# Side-chain substitutions in a nanobody against a bacterial DUF4258 protein

The target is a bacterial DUF4258 domain-containing protein.

Target sequence: MEINNIRDAVRDMRLVWNKHILERMMKRGVSREEVKQAILYGEIIEEYPNDYPFPSCLILYNHLRPLHIVAAYSEENRNAYIITAYIPDSDHFESDLKTRRVQ

Starting nanobody sequence, numbered sequentially along the chain: EVQLLESGGGLVQPGGSLRLSCAASGFTVDDYGMSWVRQAPGKGPEWVSGIHDIIDIIYYADSVKGRFTISRDNSKNTLYLQMNSLRAEDTAVYYCAKSVYDGGRLVMLYRGQGTLVTVSS

Co-folded model of the target and the binder:
Amino acid sequence: MEINNIRDAVRDMRLVWNKHILERMMKRGVSREEVKQAILYGEIIEEYPNDYPFPSCLILYNHLRPLHIVAAYSEENRNAYIITAYIPDSDHFESDLKTRRVQ
Amino acid sequence: EVQLLESGGGLVQPGGSLRLSCAASGFTVDDYGMSWVRQAPGKGPEWVSGIHDIIDIIYYADSVKGRFTISRDNSKNTLYLQMNSLRAEDTAVYYCAKSVYDGGRLVMLYRGQGTLVTVSS
Repeated sequence: MEINNIRDAVRDMRLVWNKHILERMMKRGVSREEVKQAILYGEIIEEYPNDYPFPSCLILYNHLRPLHIVAAYSEENRNAYIITAYIPDSDHFESDLKTRRVQ
Repeated sequence: EVQLLESGGGLVQPGGSLRLSCAASGFTVDDYGMSWVRQAPGKGPEWVSGIHDIIDIIYYADSVKGRFTISRDNSKNTLYLQMNSLRAEDTAVYYCAKSVYDGGRLVMLYRGQGTLVTVSS
């Protein structure tokens, strides 16, 4: 997945927010602005090319606090979709927040 | 306690139709990604169709597009798969599956016992 396609979607206002993701972000105290910054300046740490309906990736942004974003990209309509956004914990990732624990 | 109970399978001739049902309990189907997965004898699992709760998109594998229709009835907490124009290669055990994102990955949390569909003349 090319990160520039997702970043272009953010810059061009082609980032899609579903009601469910917005509700989950509110409960987690994660803002739309934080998610946009994470996409623009974050690092892809995993890719999921076989995700349906669209390929997706996991982005880490660790600025004021660590944030994980899963974003999908549709090449057909050139939209990016926010699948989930959360503050990572130690259950799935090592202390660097990008090395997945063996489990 | 989560339960998924598939039904509606059976023996059908090529070109026929079946409607599969998946009655869910212990959770609300509208709150999760729901899908149908099939496993033909001697083969690995193949996803067939799904409803993605976050991006509100229904999707189908290329092998079933135009023939199968996924739907759900939230008042009955039930997922459906309408299968038309059935072919011998559609013979499989069909499972209903509940998925969630966990640690950035889409994980199949639970599937039922499955319902057998046999397409044979």

All structures and substitution effects described here come from computational prediction, not from measurement.

## 1. R105H

Replacing the nanobody's CDR3 residue Arg105 with histidine ranks worse than the start. Histidine is shorter and mostly uncharged, but neither sequence yields a reliable model of the complex, so contacts cannot explain the result. The start remains the working design.

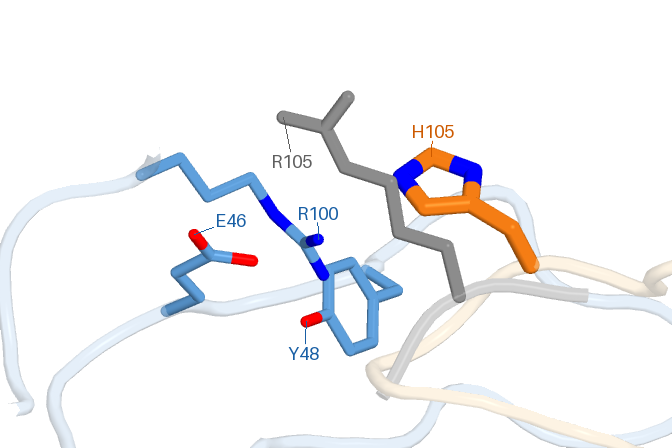
R105H near target Glu46, Tyr48 and Arg100, with the old side chain in gray, the new one in orange and target residues in blue. In every panel, a dashed line is a polar contact in that particular model; the discussion ignores those that don't recur across predictions.

## 2. G103L+R105D

This pair of CDR3 substitutions is predicted to be damaging and is dropped. It adds bulk at a flexible glycine and reverses the charge at position 105. The binding mode is still uncertain, and neither change can be blamed individually.

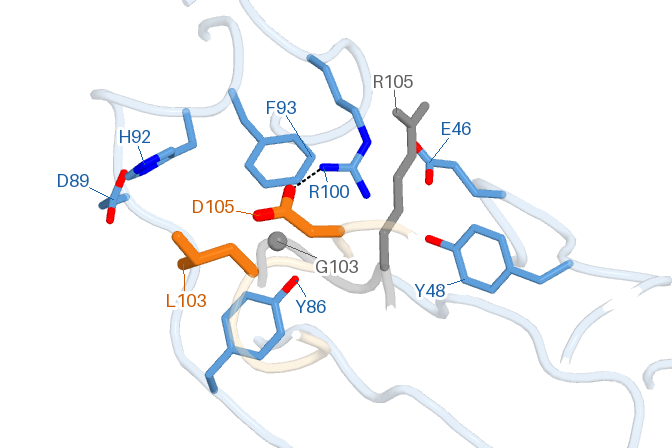
G103L+R105D with target Glu46, Tyr48, Tyr86, His92 and Arg100.

## 3. G33V+I57M

The double mutant ranks better and becomes the working design. The nanobody now settles into a defined position, with Val33 of CDR1 against target Tyr52 and Met57 of CDR2 against target Phe54. Nonpolar side chains plausibly suit this aromatic target loop, although the contributions of the two substitutions cannot be separated.

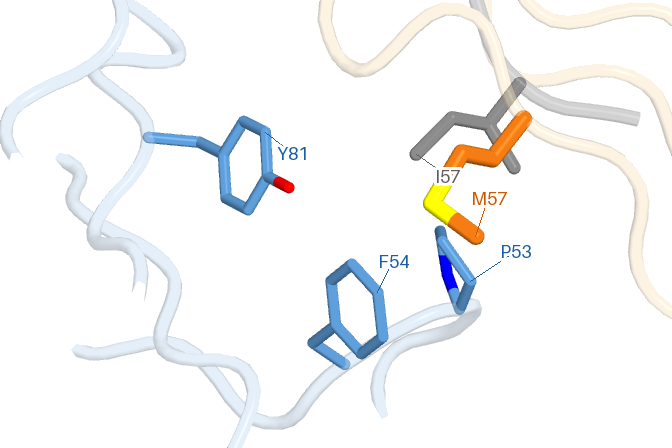
I57M beside target Pro53, Phe54 and Tyr81.

## 4. R105L

Leucine at position 105 ranks far worse than the working design. In that design, the nanobody's Arg105 forms a salt bridge with target Glu46 and lies against target Tyr48 and Arg100, despite the latter's like charge. Leucine cannot supply the ion pair, which may be why the mutant has no dependable placement on the target.

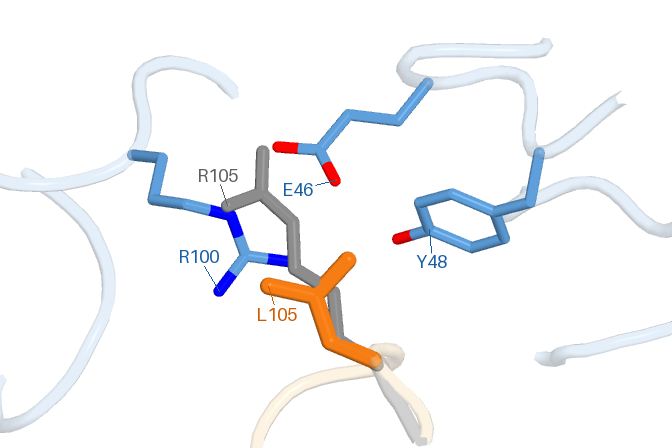
R105L with target Glu46, Tyr48 and Arg100.

## 5. Y101V

This CDR3 substitution is predicted to be severely damaging. The nanobody's Tyr101 rests on target Ile83, whereas with valine the model no longer defines a clear complex. Valine is hydrophobic too, but probably lacks the reach and broad face of the ring.

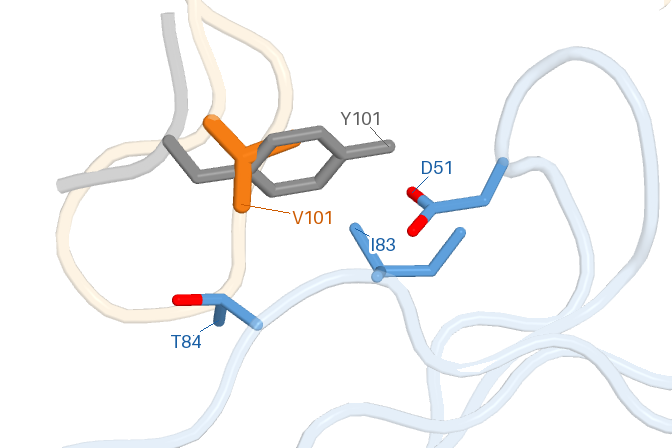
Y101V near target Asp51, Ile83 and Thr84.

## 6. I55W

With tryptophan at this CDR2 position, the mutant ranks far worse. The nanobody's Ile55 nestles among target Pro53, Phe54, Tyr81 and Ile83, and the docking becomes uncertain once it is replaced. The likely reading is that this hydrophobic patch has too little room for an indole.

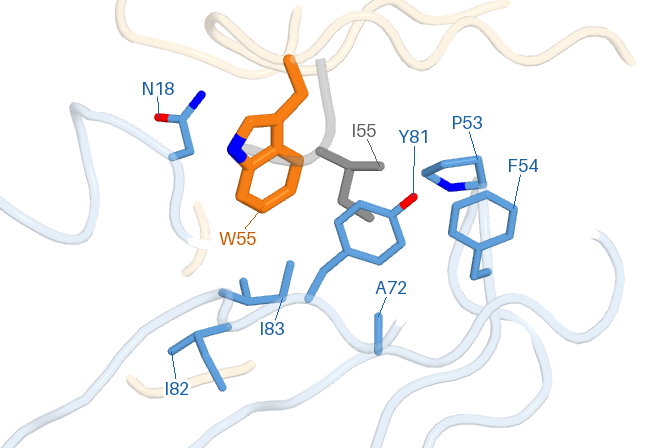
I55W laid onto the working design's pose, among target Pro53, Phe54, Tyr81 and Ile83.

## 7. R105K

Lysine ranks worse, so the nanobody keeps Arg105. Lys105 still touches target Tyr48 but loses the salt bridge to Glu46 and the contact with Arg100. A new salt bridge between nanobody Asp31 and target Arg24 does not make up the difference. Positive charge alone seems insufficient, suggesting that arginine's length and flat guanidinium group matter.

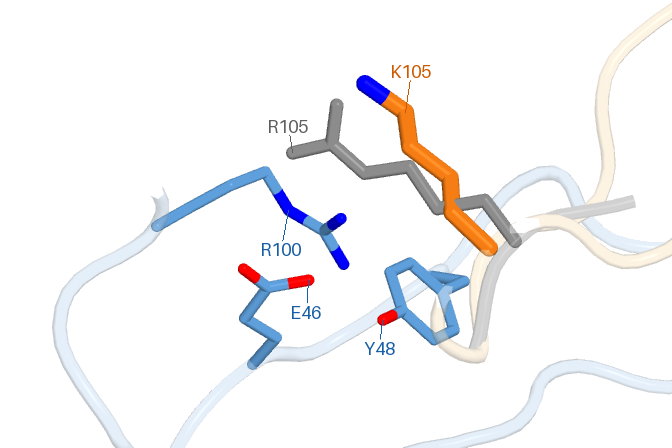
R105K beside target Glu46, Tyr48 and Arg100.

## 8. I58S

Serine at position 58 of CDR2 is predicted to be advantageous and joins the working design. Neither the old nor the new residue makes a consistent contact with the target. Nearby, however, nanobody His52 gains a contact with target Ile83, and nanobody Ile54 with target Ile21. The benefit may be indirect, with a small polar residue letting the loop seat differently.

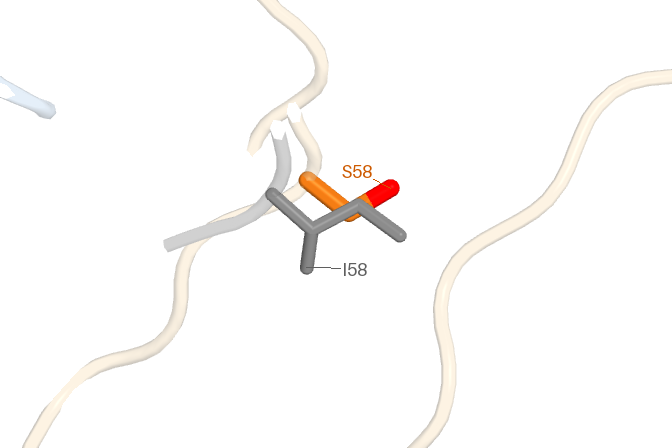
I58S, with no target residue near enough to be drawn.

## 9. I55F+R105A

Together these substitutions rank far worse, and no trustworthy bound arrangement remains. Phenylalanine enlarges the side chain that fitted against target Pro53, Phe54, Tyr81 and Ile83, while alanine removes the partner of target Glu46. Earlier single mutants make both changes suspect, but this one cannot apportion the loss.

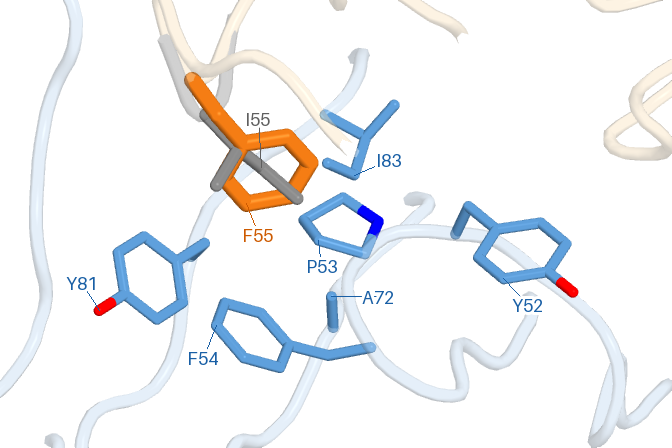
I55F among target Pro53, Phe54, Tyr81 and Ile83.

## 10. D102E

Lengthening this CDR3 acid is predicted to be tolerated, with no gain to carry forward. The nanobody's Asp102 hydrogen-bonds to target His92, whereas glutamate only grazes it. That hydrogen bond therefore appears to contribute little.

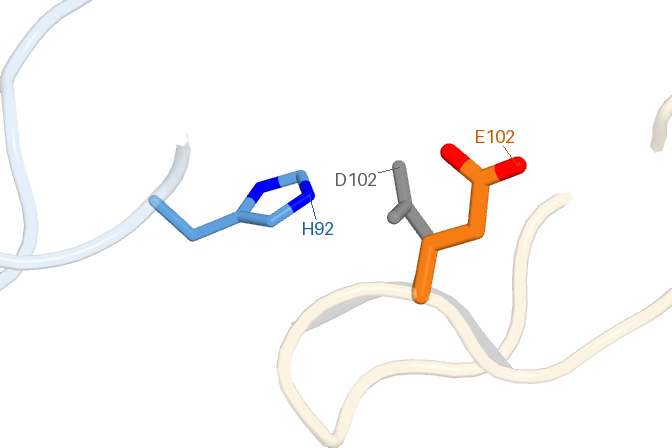
D102E next to target His92.

## 11. G104Y

The prediction for tyrosine at position 104 is strongly damaging. Gly104 in CDR3 makes a backbone hydrogen bond to target Tyr86, and the mutant cannot be placed with any certainty. The loop may approach the target too closely here to accommodate a ring, or may need glycine's backbone freedom.

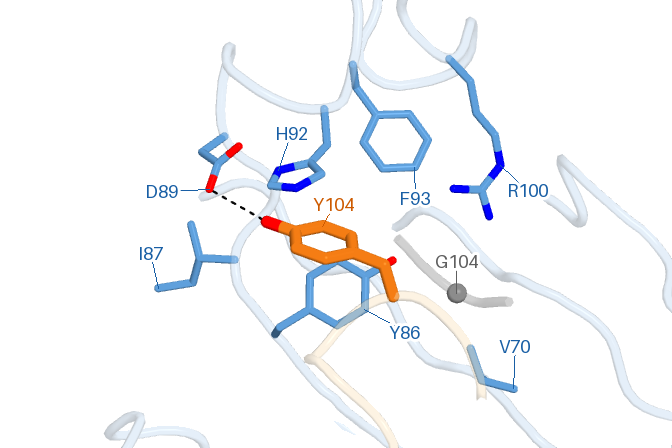
G104Y with target Val70, Tyr86, Phe93 and Arg100.

## 12. D53Y+Y101F

This mutant ranks about level with the working design and is not adopted. In CDR2, Asp53 gives up its salt bridge with target Arg24, while the incoming tyrosine hydrogen-bonds to that arginine and leans on both it and target His20. In CDR3, Phe101 preserves the contact with target Ile83, and Asp102 gains a backbone hydrogen bond to target Arg100. The ring at position 101 may matter more than its hydroxyl, though the two substitutions could be offsetting each other.

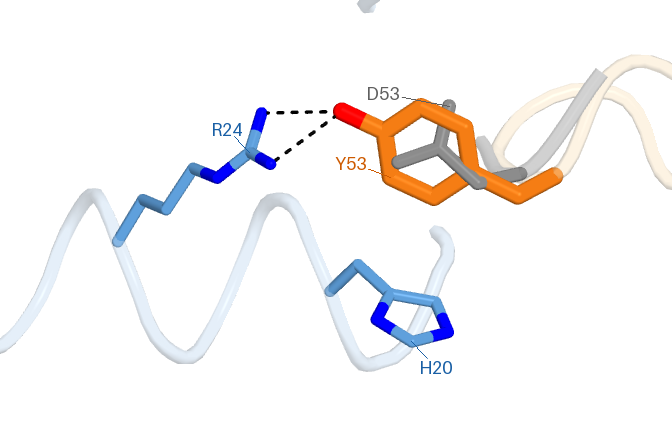
D53Y beside target His20 and Arg24.

## 13. G103Q

Glutamine is predicted to be tolerated, leaving the working design unchanged. It retains the backbone hydrogen bond from nanobody position 103 to target Arg100, adds another to target Tyr86 and touches target His92. Meanwhile, nanobody Asp102 loses its hydrogen bond to that histidine, so the gains and the loss may roughly cancel.

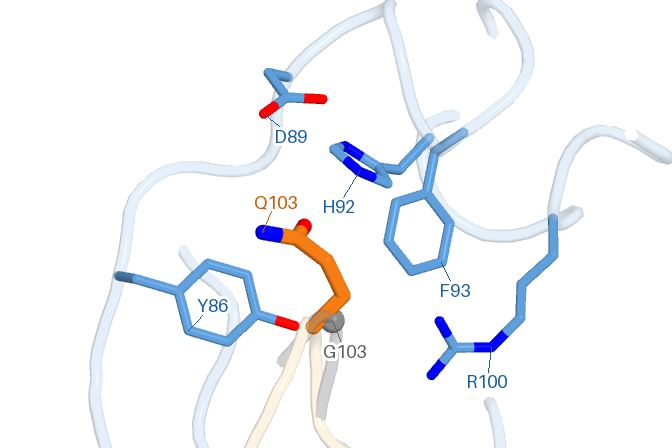
G103Q near target Tyr86, His92 and Arg100.

## 14. D53N

Exchanging the acid for its amide ranks better, and Asn53 enters the working design. The salt bridge with target Arg24 gives way to a backbone hydrogen bond with target Asn18. Exposed salt bridges often yield little once the cost of shedding water is paid, and a small neutral residue may let CDR2 sit more favorably. Charge removal may not be the whole explanation, since the mutant carrying tyrosine here, alongside Y101F, shows no gain.

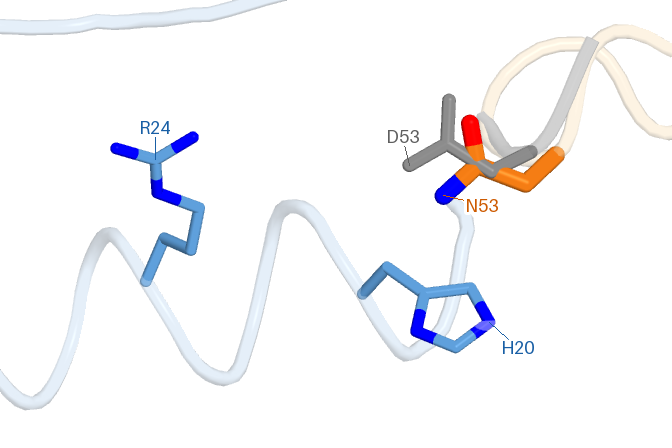
D53N with target His20 and Arg24.

## 15. G104W

Tryptophan at position 104 ranks far worse. Where the nanobody's glycine offered a backbone hydrogen bond to target Tyr86, the indole contacts target Tyr48, Phe93 and Arg100. Its CDR3 neighbors pay for this: Asp102 loses its hydrogen bond to target His92, Gly103 its backbone bond to target Arg100, and Arg105 its salt bridge to target Glu46. Bulk here seems to displace the loop, consistent with G104Y.

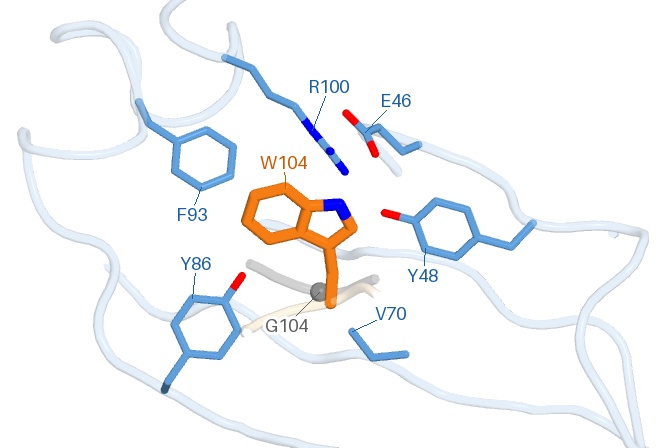
G104W among target Glu46, Tyr48, Tyr86, Phe93 and Arg100.

## 16. G103Y

Tyrosine at position 103 is predicted to be neutral and is not retained. It keeps glycine's backbone hydrogen bond to target Arg100 and adds one to Tyr86. It also lies against target Tyr86, His92 and Phe93 and hydrogen-bonds to Asp89, while nanobody Asp102 loses its bond to target His92. As with glutamine, extra contacts do not translate into a better ranking.

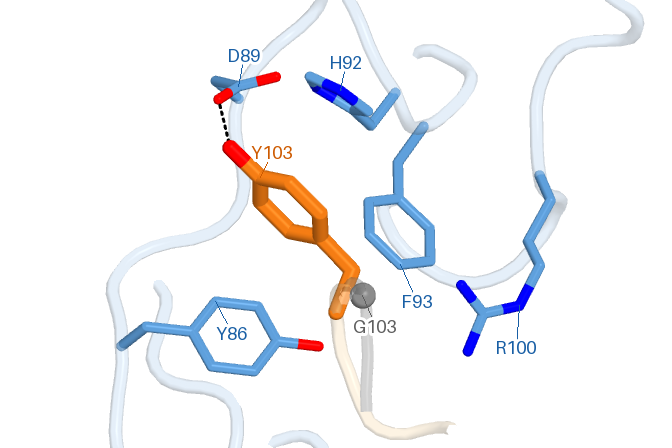
G103Y with target Tyr86, Asp89, His92, Phe93 and Arg100.

## The final design and what the predictions favor

The best design is G33V+D53N+I57M+I58S, which ranks far better than the start and has a confidently predicted interface.

Final nanobody sequence: EVQLLESGGGLVQPGGSLRLSCAASGFTVDDYVMSWVRQAPGKGPEWVSGIHNIIDMSYYADSVKGRFTISRDNSKNTLYLQMNSLRAEDTAVYYCAKSVYDGGRLVMLYRGQGTLVTVSS

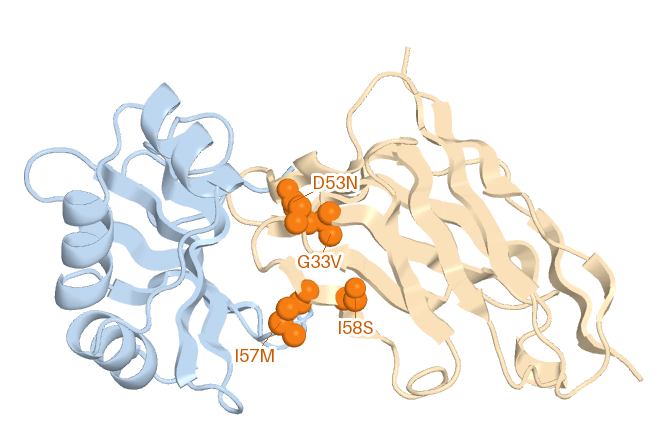
The final complex, with the target in pale blue, the nanobody in pale orange and side chains that differ from the start as orange spheres.

The predictions favor a binder that covers the target's hydrophobic surface at Tyr52, Pro53, Phe54, Tyr81 and Ile83. The nanobody does this with framework Trp47, CDR2 residues His52, Ile54, Ile55, Met57 and Tyr59, and CDR3 Tyr101. Isoleucine is preferred to a large aromatic at position 55, and a ring to valine at 101. Val33 and Met57 are favored as a pair, although Val33 is not among the final contacts, and serine at 58 appears to help indirectly.

Polar contacts complete this part of the modelled site. Nanobody Asp30 forms a salt bridge with target Lys19 and hydrogen bonds with target His20, while nanobody Asn53 and Ile54 make backbone hydrogen bonds to target Asn18. Neutral asparagine is favored over aspartate at 53, even at the cost of a salt bridge.

In CDR3, the predictions favor glycine at 104, bonded through its backbone to target Tyr86, and arginine at 105, paired with target Glu46. Positions 102 and 103 accept some variation without benefit. The changes to avoid are bulky rings at 55 or 104, shrinking 101 to valine, and replacing Arg105, even with lysine.